Fitting a nanobody to a sulfurtransferase

The surface this nanobody covers on its sulfurtransferase target is mostly helical. Aspartates lie along one stretch and arginines along another, with tryptophans, leucines and a proline offering nonpolar surface among the charges. Nothing here is measured in an experiment: structures and binding outcomes alike are computed predictions.

Target sequence: MSKSITIEGREIPLDKEGYLRNLDDWSPAVAEYMATSEDIDLTEAHWEVLRLLQDFYRQFELSPAMRPLVKYVGQQLGADKGRSIYLMQLFPPSPARVASKIAGLPKPTNCL

Starting nanobody: QVQLVESGGGLVQPGGSLRLSCAASGFSINYYGMAWFRQAPGKEREGVSWLGYSGSTATYVDSVKDRFTISRHNANNTVYLQMNMLKPEDTAIYYCAATKYLWFAKDESEYNYWGQGTQVTVSS

This is the structural model for those sequences.
Amino acid sequence: MSKSITIEGREIPLDKEGYLRNLDDWSPAVAEYMATSEDIDLTEAHWEVLRLLQDFYRQFELSPAMRPLVKYVGQQLGADKGRSIYLMQLFPPSPARVASKIAGLPKPTNCL
Amino acid sequence: QVQLVESGGGLVQPGGSLRLSCAASGFSINYYGMAWFRQAPGKEREGVSWLGYSGSTATYVDSVKDRFTISRHNANNTVYLQMNMLKPEDTAIYYCAATKYLWFAKDESEYNYWGQGTQVTVSS
Repeated sequence: MSKSITIEGREIPLDKEGYLRNLDDWSPAVAEYMATSEDIDLTEAHWEVLRLLQDFYRQFELSPAMRPLVKYVGQQLGADKGRSIYLMQLFPPSPARVASKIAGLPKPTNCL
Repeated sequence: QVQLVESGGGLVQPGGSLRLSCAASGFSINYYGMAWFRQAPGKEREGVSWLGYSGSTATYVDSVKDRFTISRHNANNTVYLQMNMLKPEDTAIYYCAATKYLWFAKDESEYNYWGQGTQVTVSS
């Protein structure tokens, strides 16, 4: 069963797990759709983490697993936010997977 | 339909001022990075000013610092470039651009949406 969504008058294809097939289709409106499908209301705290995920992907061409994500958030936003509990509050139940999906990035390798 | 439309260009004497406007339609500029680029005759297009999606983070190429001010007005979905103390070397076509990605991009290849440009000519 092929899956797509309509965002801002455009039909955007998704893979069978609901991930974007092409980052070029991503926009902030797509992020809102993805967040709603995960029962998440995006706040400024969410958006700053999503930016870091896209920054990470831009540099390394991969989606970070949980441990690298926690480390990167701590480096960029400070130790109080570089904690797995903080990220779990923002992106339950699997922060690396959920945040990558909302950021339009591929599923993290070795996501638990 | 996503569109950026520049206005406010024209002919001005050295030392004069102009304010460029960039009206966006088909998307909200709130979470987009916005920038102004320019291209002088016979030269490559260059970045002039960049404004992060936070709206308060502004960066300028050194040649326009203290003379140009970028700002955004989210309520009317418009970005402005106030250009003061204009010089002949500021003569160029000025383009408004937007990136849909969240990172702060300076290179033109990272910008997804572009206006058609508005001509600024500074001549005595």

Numbering is sequential along each chain, with no antibody scheme. All three binding loops take part at the start. In CDR1, Y31 and Y32 rest on target P28, and Y31 also reaches target W47 and E44. In CDR2, Y53 lies against target R51. In CDR3, K100 and Y101 meet the target around D24, L102 sits among the target's W26, W47 and L50, and W103 and E110 reach target R58.

Each round makes one or more script-chosen replacements in the best design so far, called the reference.

Problem 1. If you try Y32I in the binder, what do you expect for predicted binding?

Solution. A decline. The CDR1 tyrosine lays its ring against target P28, and with isoleucine the binder has no reliable placement. A side chain that branches close to the backbone may fit this spot poorly.

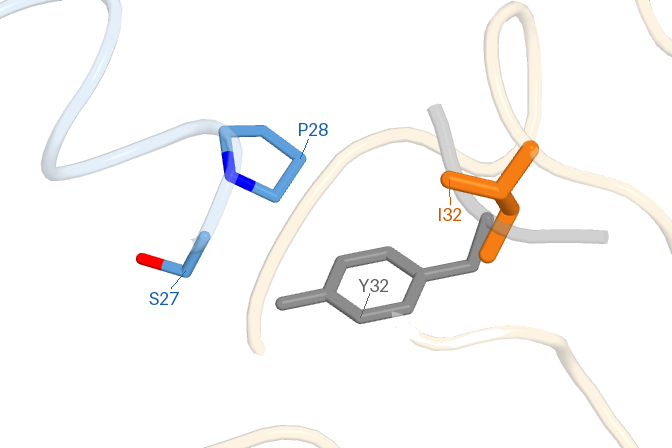
Y32I beside target S27 and P28, with the old side chain in gray, the new one in orange and target residues in blue. The close-ups each come from a single predicted structure, whose polar contacts are dashed; a bond that most other predictions lack is treated as absent in the text.

Problem 2. Does K100I hurt or help predicted binding?

Solution. It hurts. In CDR3, K100 hydrogen bonds to the backbone of target D24 and W26 and leans on W26. Isoleucine's side chain cannot donate hydrogen bonds, which may be why the modelled complex becomes uncertain.

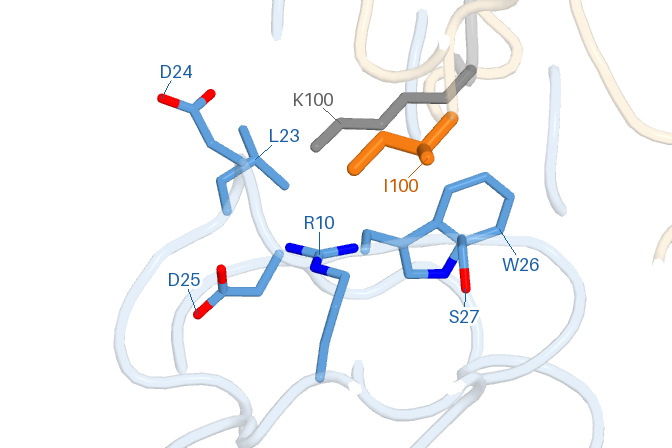
K100I with target R10 and the stretch from L23 to S27.

Problem 3. Is K100Y neutral as far as predicted binding goes?

Solution. No, it is detrimental, and no dependable binding arrangement emerges. Tyrosine can donate a hydrogen bond, but its rigid ring probably cannot follow the slender, charged lysine to the target backbone.

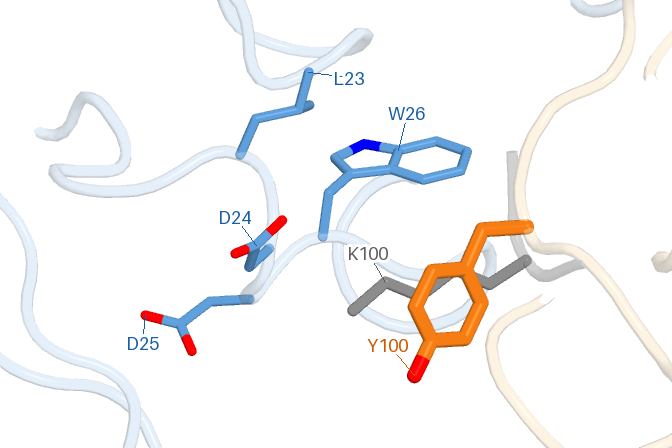
K100Y laid onto the earlier design's pose, near target L23, D24, D25 and W26.

Problem 4. In what direction, if any, does L102F move predicted binding?

Solution. Downward. This CDR3 leucine nestles among target W26, W47, L50, R51 and Q54, while its backbone hydrogen bonds to Q54. With phenylalanine the binder's position is in doubt, suggesting that the pocket has little room for a ring.

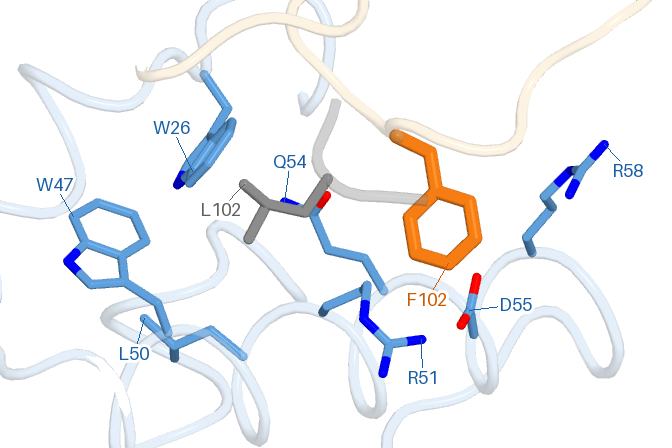
L102F laid onto the earlier design's pose, among target residues including W26, W47, L50, R51 and Q54.

Problem 5. Is S54D tolerated without loss of predicted affinity?

Solution. Yes, and predicted affinity improves greatly. Neither serine nor aspartate makes a lasting target contact from this CDR2 position. Binder Y31 gains a hydrogen bond to target W47, so the effect may be indirect, but the contacts do not explain its size. S54D joins the reference.

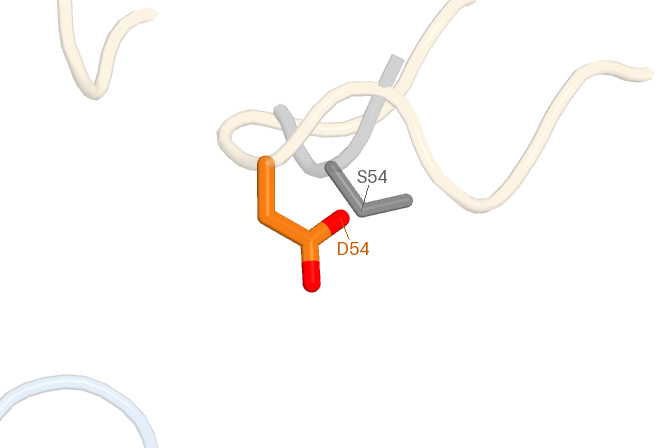
S54D, with no target residue near enough to draw.

Problem 6. What outcome for modelled binding would you anticipate from L102Y?

Solution. A steep decline. Leucine's fit against target W26, W47 and L50 gives way to a complex that cannot be placed with confidence. Tyrosine probably repeats phenylalanine's crowding while bringing a polar hydroxyl into a largely nonpolar pocket.

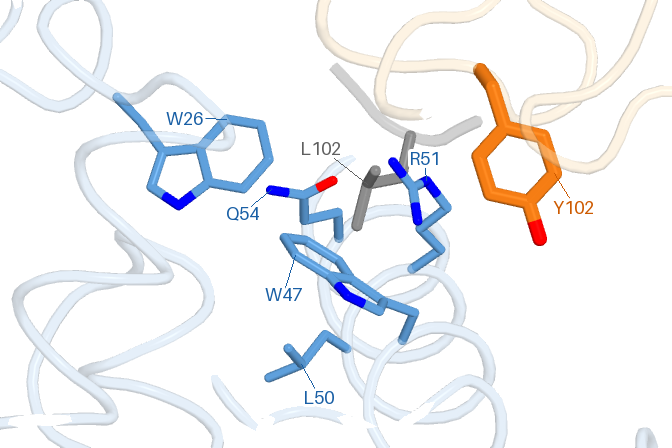
L102Y among target W26, W47, L50, R51 and Q54.

Problem 7. Would you say Y101W hurts or helps predicted binding?

Solution. It helps. In the reference, this CDR3 tyrosine hydrogen bonds to target D24 and rests on target W26. Tryptophan gives up that bond and lies against both residues, while binder Y31 loses its hydrogen bond to target W47. The broader ring seems to repay those losses by covering more surface. Y101W is carried forward.

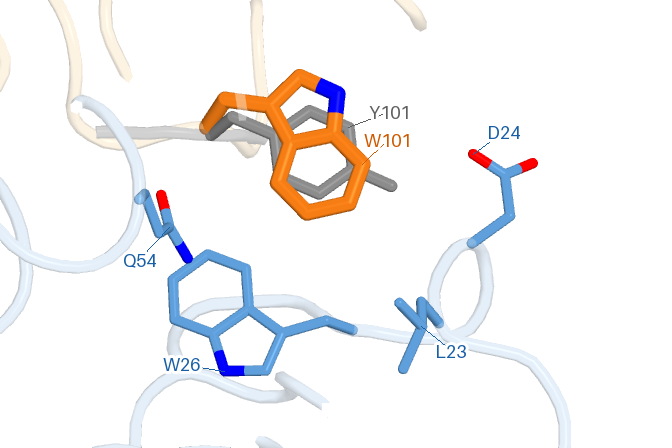
Y101W with target L23, D24, W26 and Q54.

Problem 8. Is G52D a neutral change for computed binding?

Solution. Yes, roughly neutral. The CDR2 glycine has no persistent target contact, whereas aspartate forms a salt bridge with target R51. Pairing charges means stripping some water from both, which may cancel the benefit. The reference keeps its glycine.

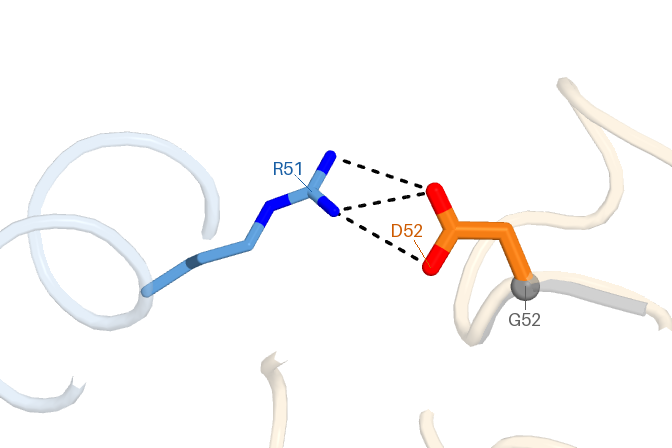
G52D next to target R51.

Problem 9. Which way, if any, does Y32M move predicted binding?

Solution. It stays about level. Methionine takes over tyrosine's contact with target P28, and the backbone of binder S28 gains a hydrogen bond to target E8. A flexible, unbranched chain apparently adapts here better than isoleucine does. The reference is unchanged.

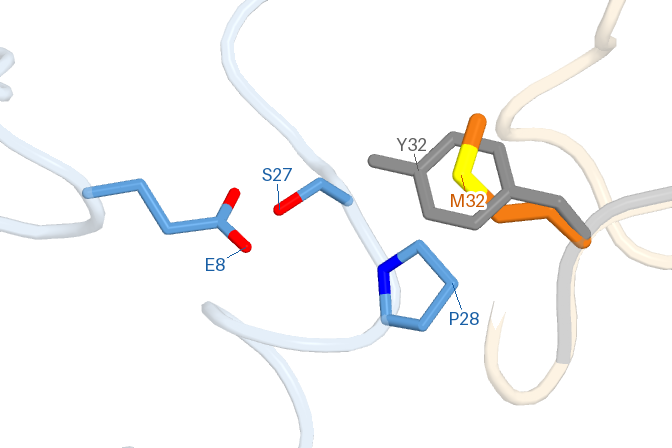
Y32M with target E8, S27 and P28.

Problem 10. Is F27N + Y53L + D54Y + K100H tolerated without loss of predicted affinity?

Solution. No, the predicted loss is large, and the binder finds no convincing placement. In the reference, F27 grazes target E8, Y53 rests on target W47, D54 lies near the like charge of target E44, and K100 bonds to the target backbone. Losing the lysine and losing the aspartate are both suspects from earlier rounds, but the four replacements cannot be separated.

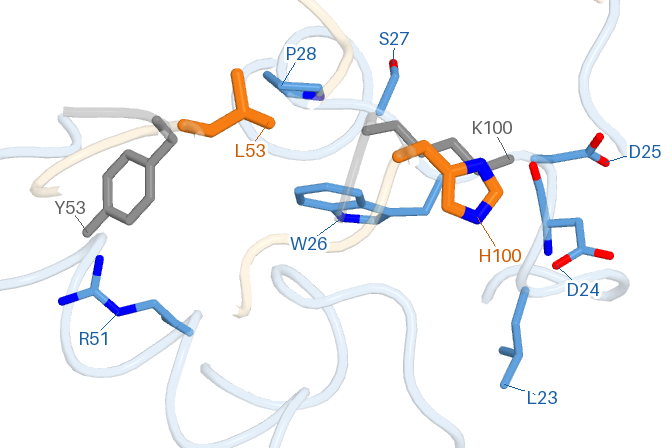
K100H and Y53L with target L23 through P28 and R51.

Problem 11. If you try N112D, what do you expect for modelled binding?

Solution. Essentially no change. This CDR3 position has no regular target partner before or after. Elsewhere, the backbone of binder S28 bonds to target E8 and binder W101 reaches target Q54, without evident benefit. The replacement is not kept.

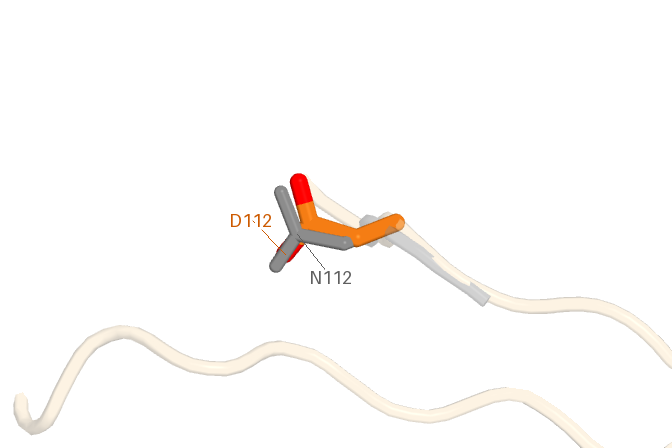
N112D, with no target residue close enough to show.

Problem 12. Does N30K + M34L + G52D + T99N hurt or help predicted binding?

Solution. It helps, and all four enter the reference. In CDR1, position 30 only brushes target P28 with either side chain. Positions 34 in CDR1 and 99 in CDR3 make no sustained target contact. Binder D52 forms a salt bridge with target R51, the binder's S28 backbone bonds to target E8, and binder W101 reaches target Q54.

These same contacts appear in rounds 8 and 11 without a gain, so none is a sufficient explanation. They may add up, or the replacements may subtly reshape the loops, but the credit belongs to the set.

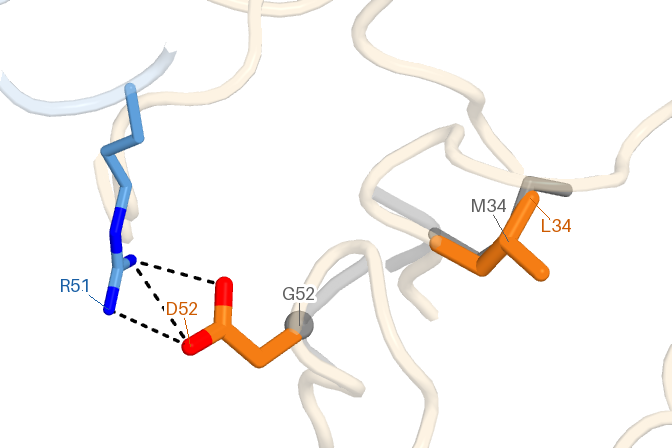
G52D and M34L, shown with target R51.

Problem 13. Is Y53E neutral for predicted binding?

Solution. No, it is strongly detrimental. The CDR2 tyrosine lies against target W47 and R51. Glutamate still touches R51 and adds a salt bridge to it, but the W47 contact goes. Binder D52 also loses its own bridge to R51, and binder S28 its bond to target E8. The neighboring acids probably compete for the arginine, so the design sacrifices aromatic packing merely to move a salt bridge.

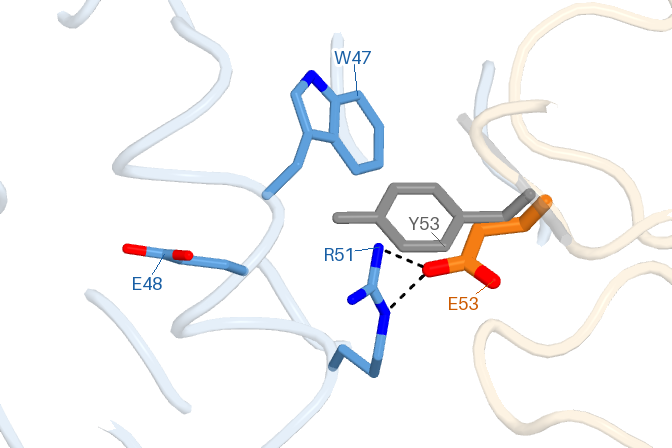
Y53E with target W47, E48 and R51.

Problem 14. In what direction, if any, does S28K shift computed binding?

Solution. In no clear direction. This CDR1 residue hydrogen bonds to target E8 through its backbone, and lysine does the same, which likely explains the indifference to the side chain. Serine stays.

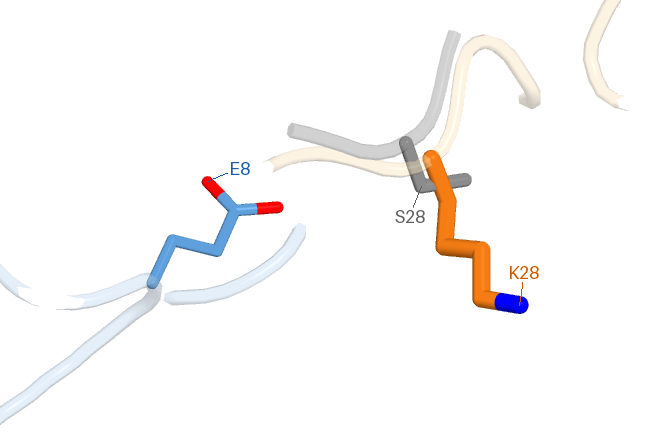
S28K beside target E8.

Problem 15. Can the binder take F27M + Y53F + W103G + E110Y without losing predicted affinity?

Solution. No, predicted affinity falls sharply. Binder position 27 still skims target E8, and F53 preserves the packing against target W47 and R51. The bigger changes are in CDR3, where glycine leaves only glancing contact in place of W103's hold on target Q54 and R58, and Y110 loses the glutamate's salt bridge to R58. At target E8, a hydrogen bond from binder Y32 replaces the one from binder S28. The losses around R58 are the likeliest cause, though neither replacement there is tested alone.

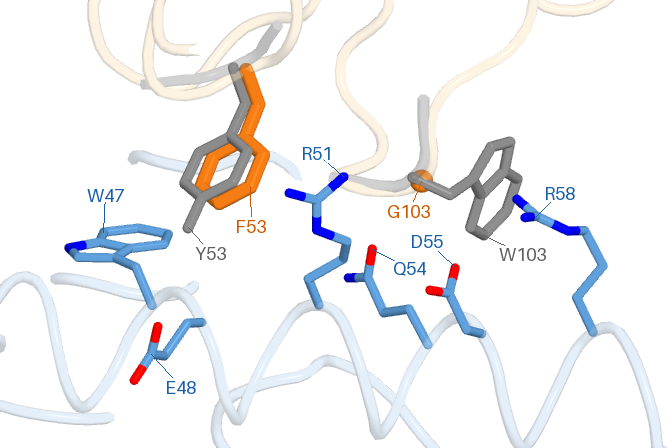
Y53F and W103G with target W47, E48, R51, Q54, D55 and R58.

Problem 16. What would you anticipate for predicted binding with G26E?

Solution. Little or no change. This CDR1 position only grazes target E8 as either glycine or glutamate, perhaps too lightly for the like charges to matter. The reference stands.

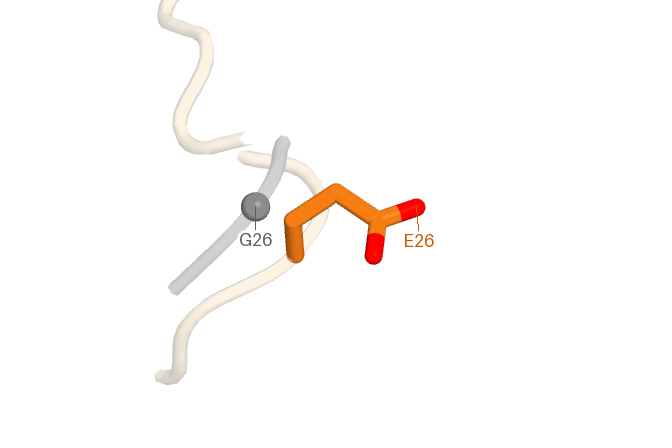
G26E, with no target residue within drawing range.

Problem 17. Does G26S hurt or help modelled binding?

Solution. Neither, to any clear extent. Serine keeps the same faint contact with target E8, consistent with a tolerant position at the rim of the interface. Glycine is retained.

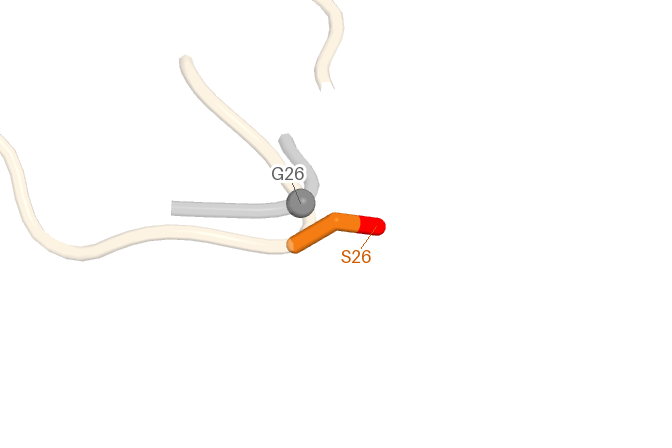
G26S, with no target residue near enough to appear.

Problem 18. Is Y31F neutral as far as predicted binding goes?

Solution. Yes, about neutral. Phenylalanine rests on target P28 and W47 just as the CDR1 tyrosine does. This suggests that, in the current reference, the ring does the work and the hydroxyl is dispensable. The reference keeps Y31.

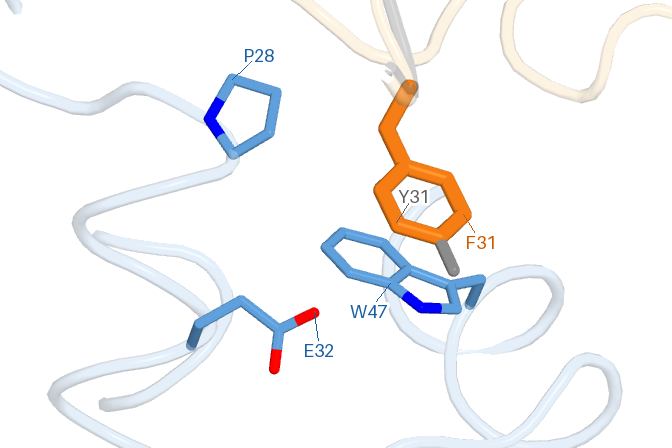
Y31F with target P28, E32 and W47.

Problem 19. Which way, if any, does L102S move predicted binding?

Solution. Far downward. Serine touches target R51 but loses leucine's contacts with target W26, W47, L50 and Q54, including the backbone hydrogen bond. Binder Y53 also comes off target W47, and binder W101 trades target D24 for L23. Serine is probably too small and polar for a pocket in which the aromatic rings seem too large.

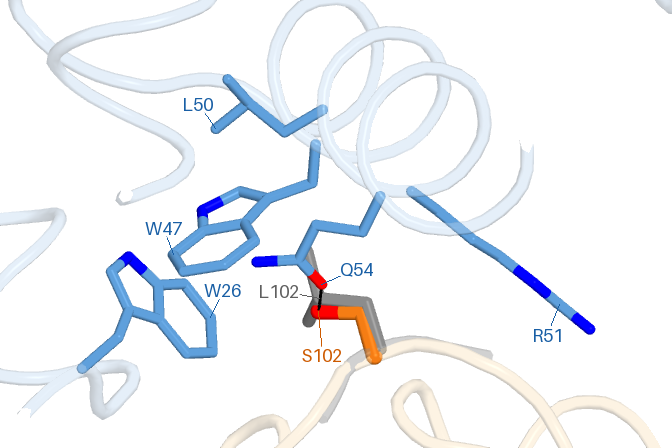
L102S among target W26, W47, L50, R51 and Q54.

The best design overall is the reference from round 12, carrying N30K + M34L + G52D + S54D + T99N + Y101W. It is predicted to bind far better than the starting nanobody, and its interface is modelled with confidence.

Final nanobody: QVQLVESGGGLVQPGGSLRLSCAASGFSIKYYGLAWFRQAPGKEREGVSWLDYDGSTATYVDSVKDRFTISRHNANNTVYLQMNMLKPEDTAIYYCAANKWLWFAKDESEYNYWGQGTQVTVSS

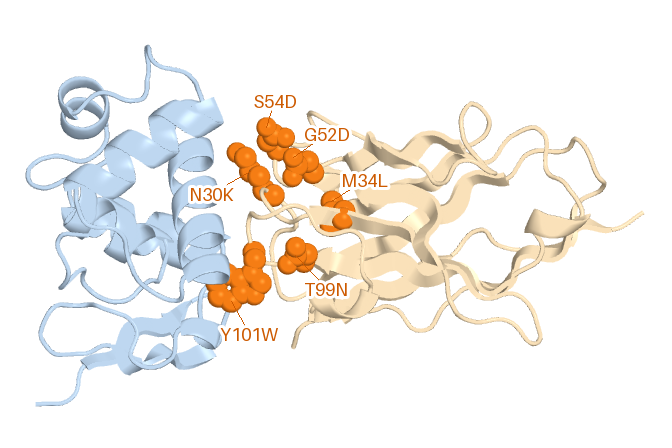
The whole final complex, with the target in pale blue, the binder in pale orange and side chains that differ from the start as orange spheres.

For this target, the predictions favor an interface built around CDR3. Binder position 102 prefers leucine, nonpolar and medium in size, against target W26, W47 and L50. Position 100 prefers lysine, which reaches the backbone of target D24 and W26, and position 101 does better with tryptophan than tyrosine. Binder W103 and E110 appear worth keeping against target R58, although that evidence comes from a combined change.

Around this core, the predictions favor a ring at binder position 53 against target W47 and R51, and aspartate at binder position 54 for reasons the contacts leave open. Binder D52 pairs with target R51, but improves the design only as part of a group. Over target P28, binder position 31 accepts tyrosine or phenylalanine, and position 32 tyrosine or methionine. Binder positions 26, 28 and 112 tolerate the replacements tried.

The changes to avoid in the binder are aromatic rings or serine at 102, isoleucine or tyrosine at 100, isoleucine at 32, and glutamate in place of the ring at 53 when D52 already pairs with the target's arginine.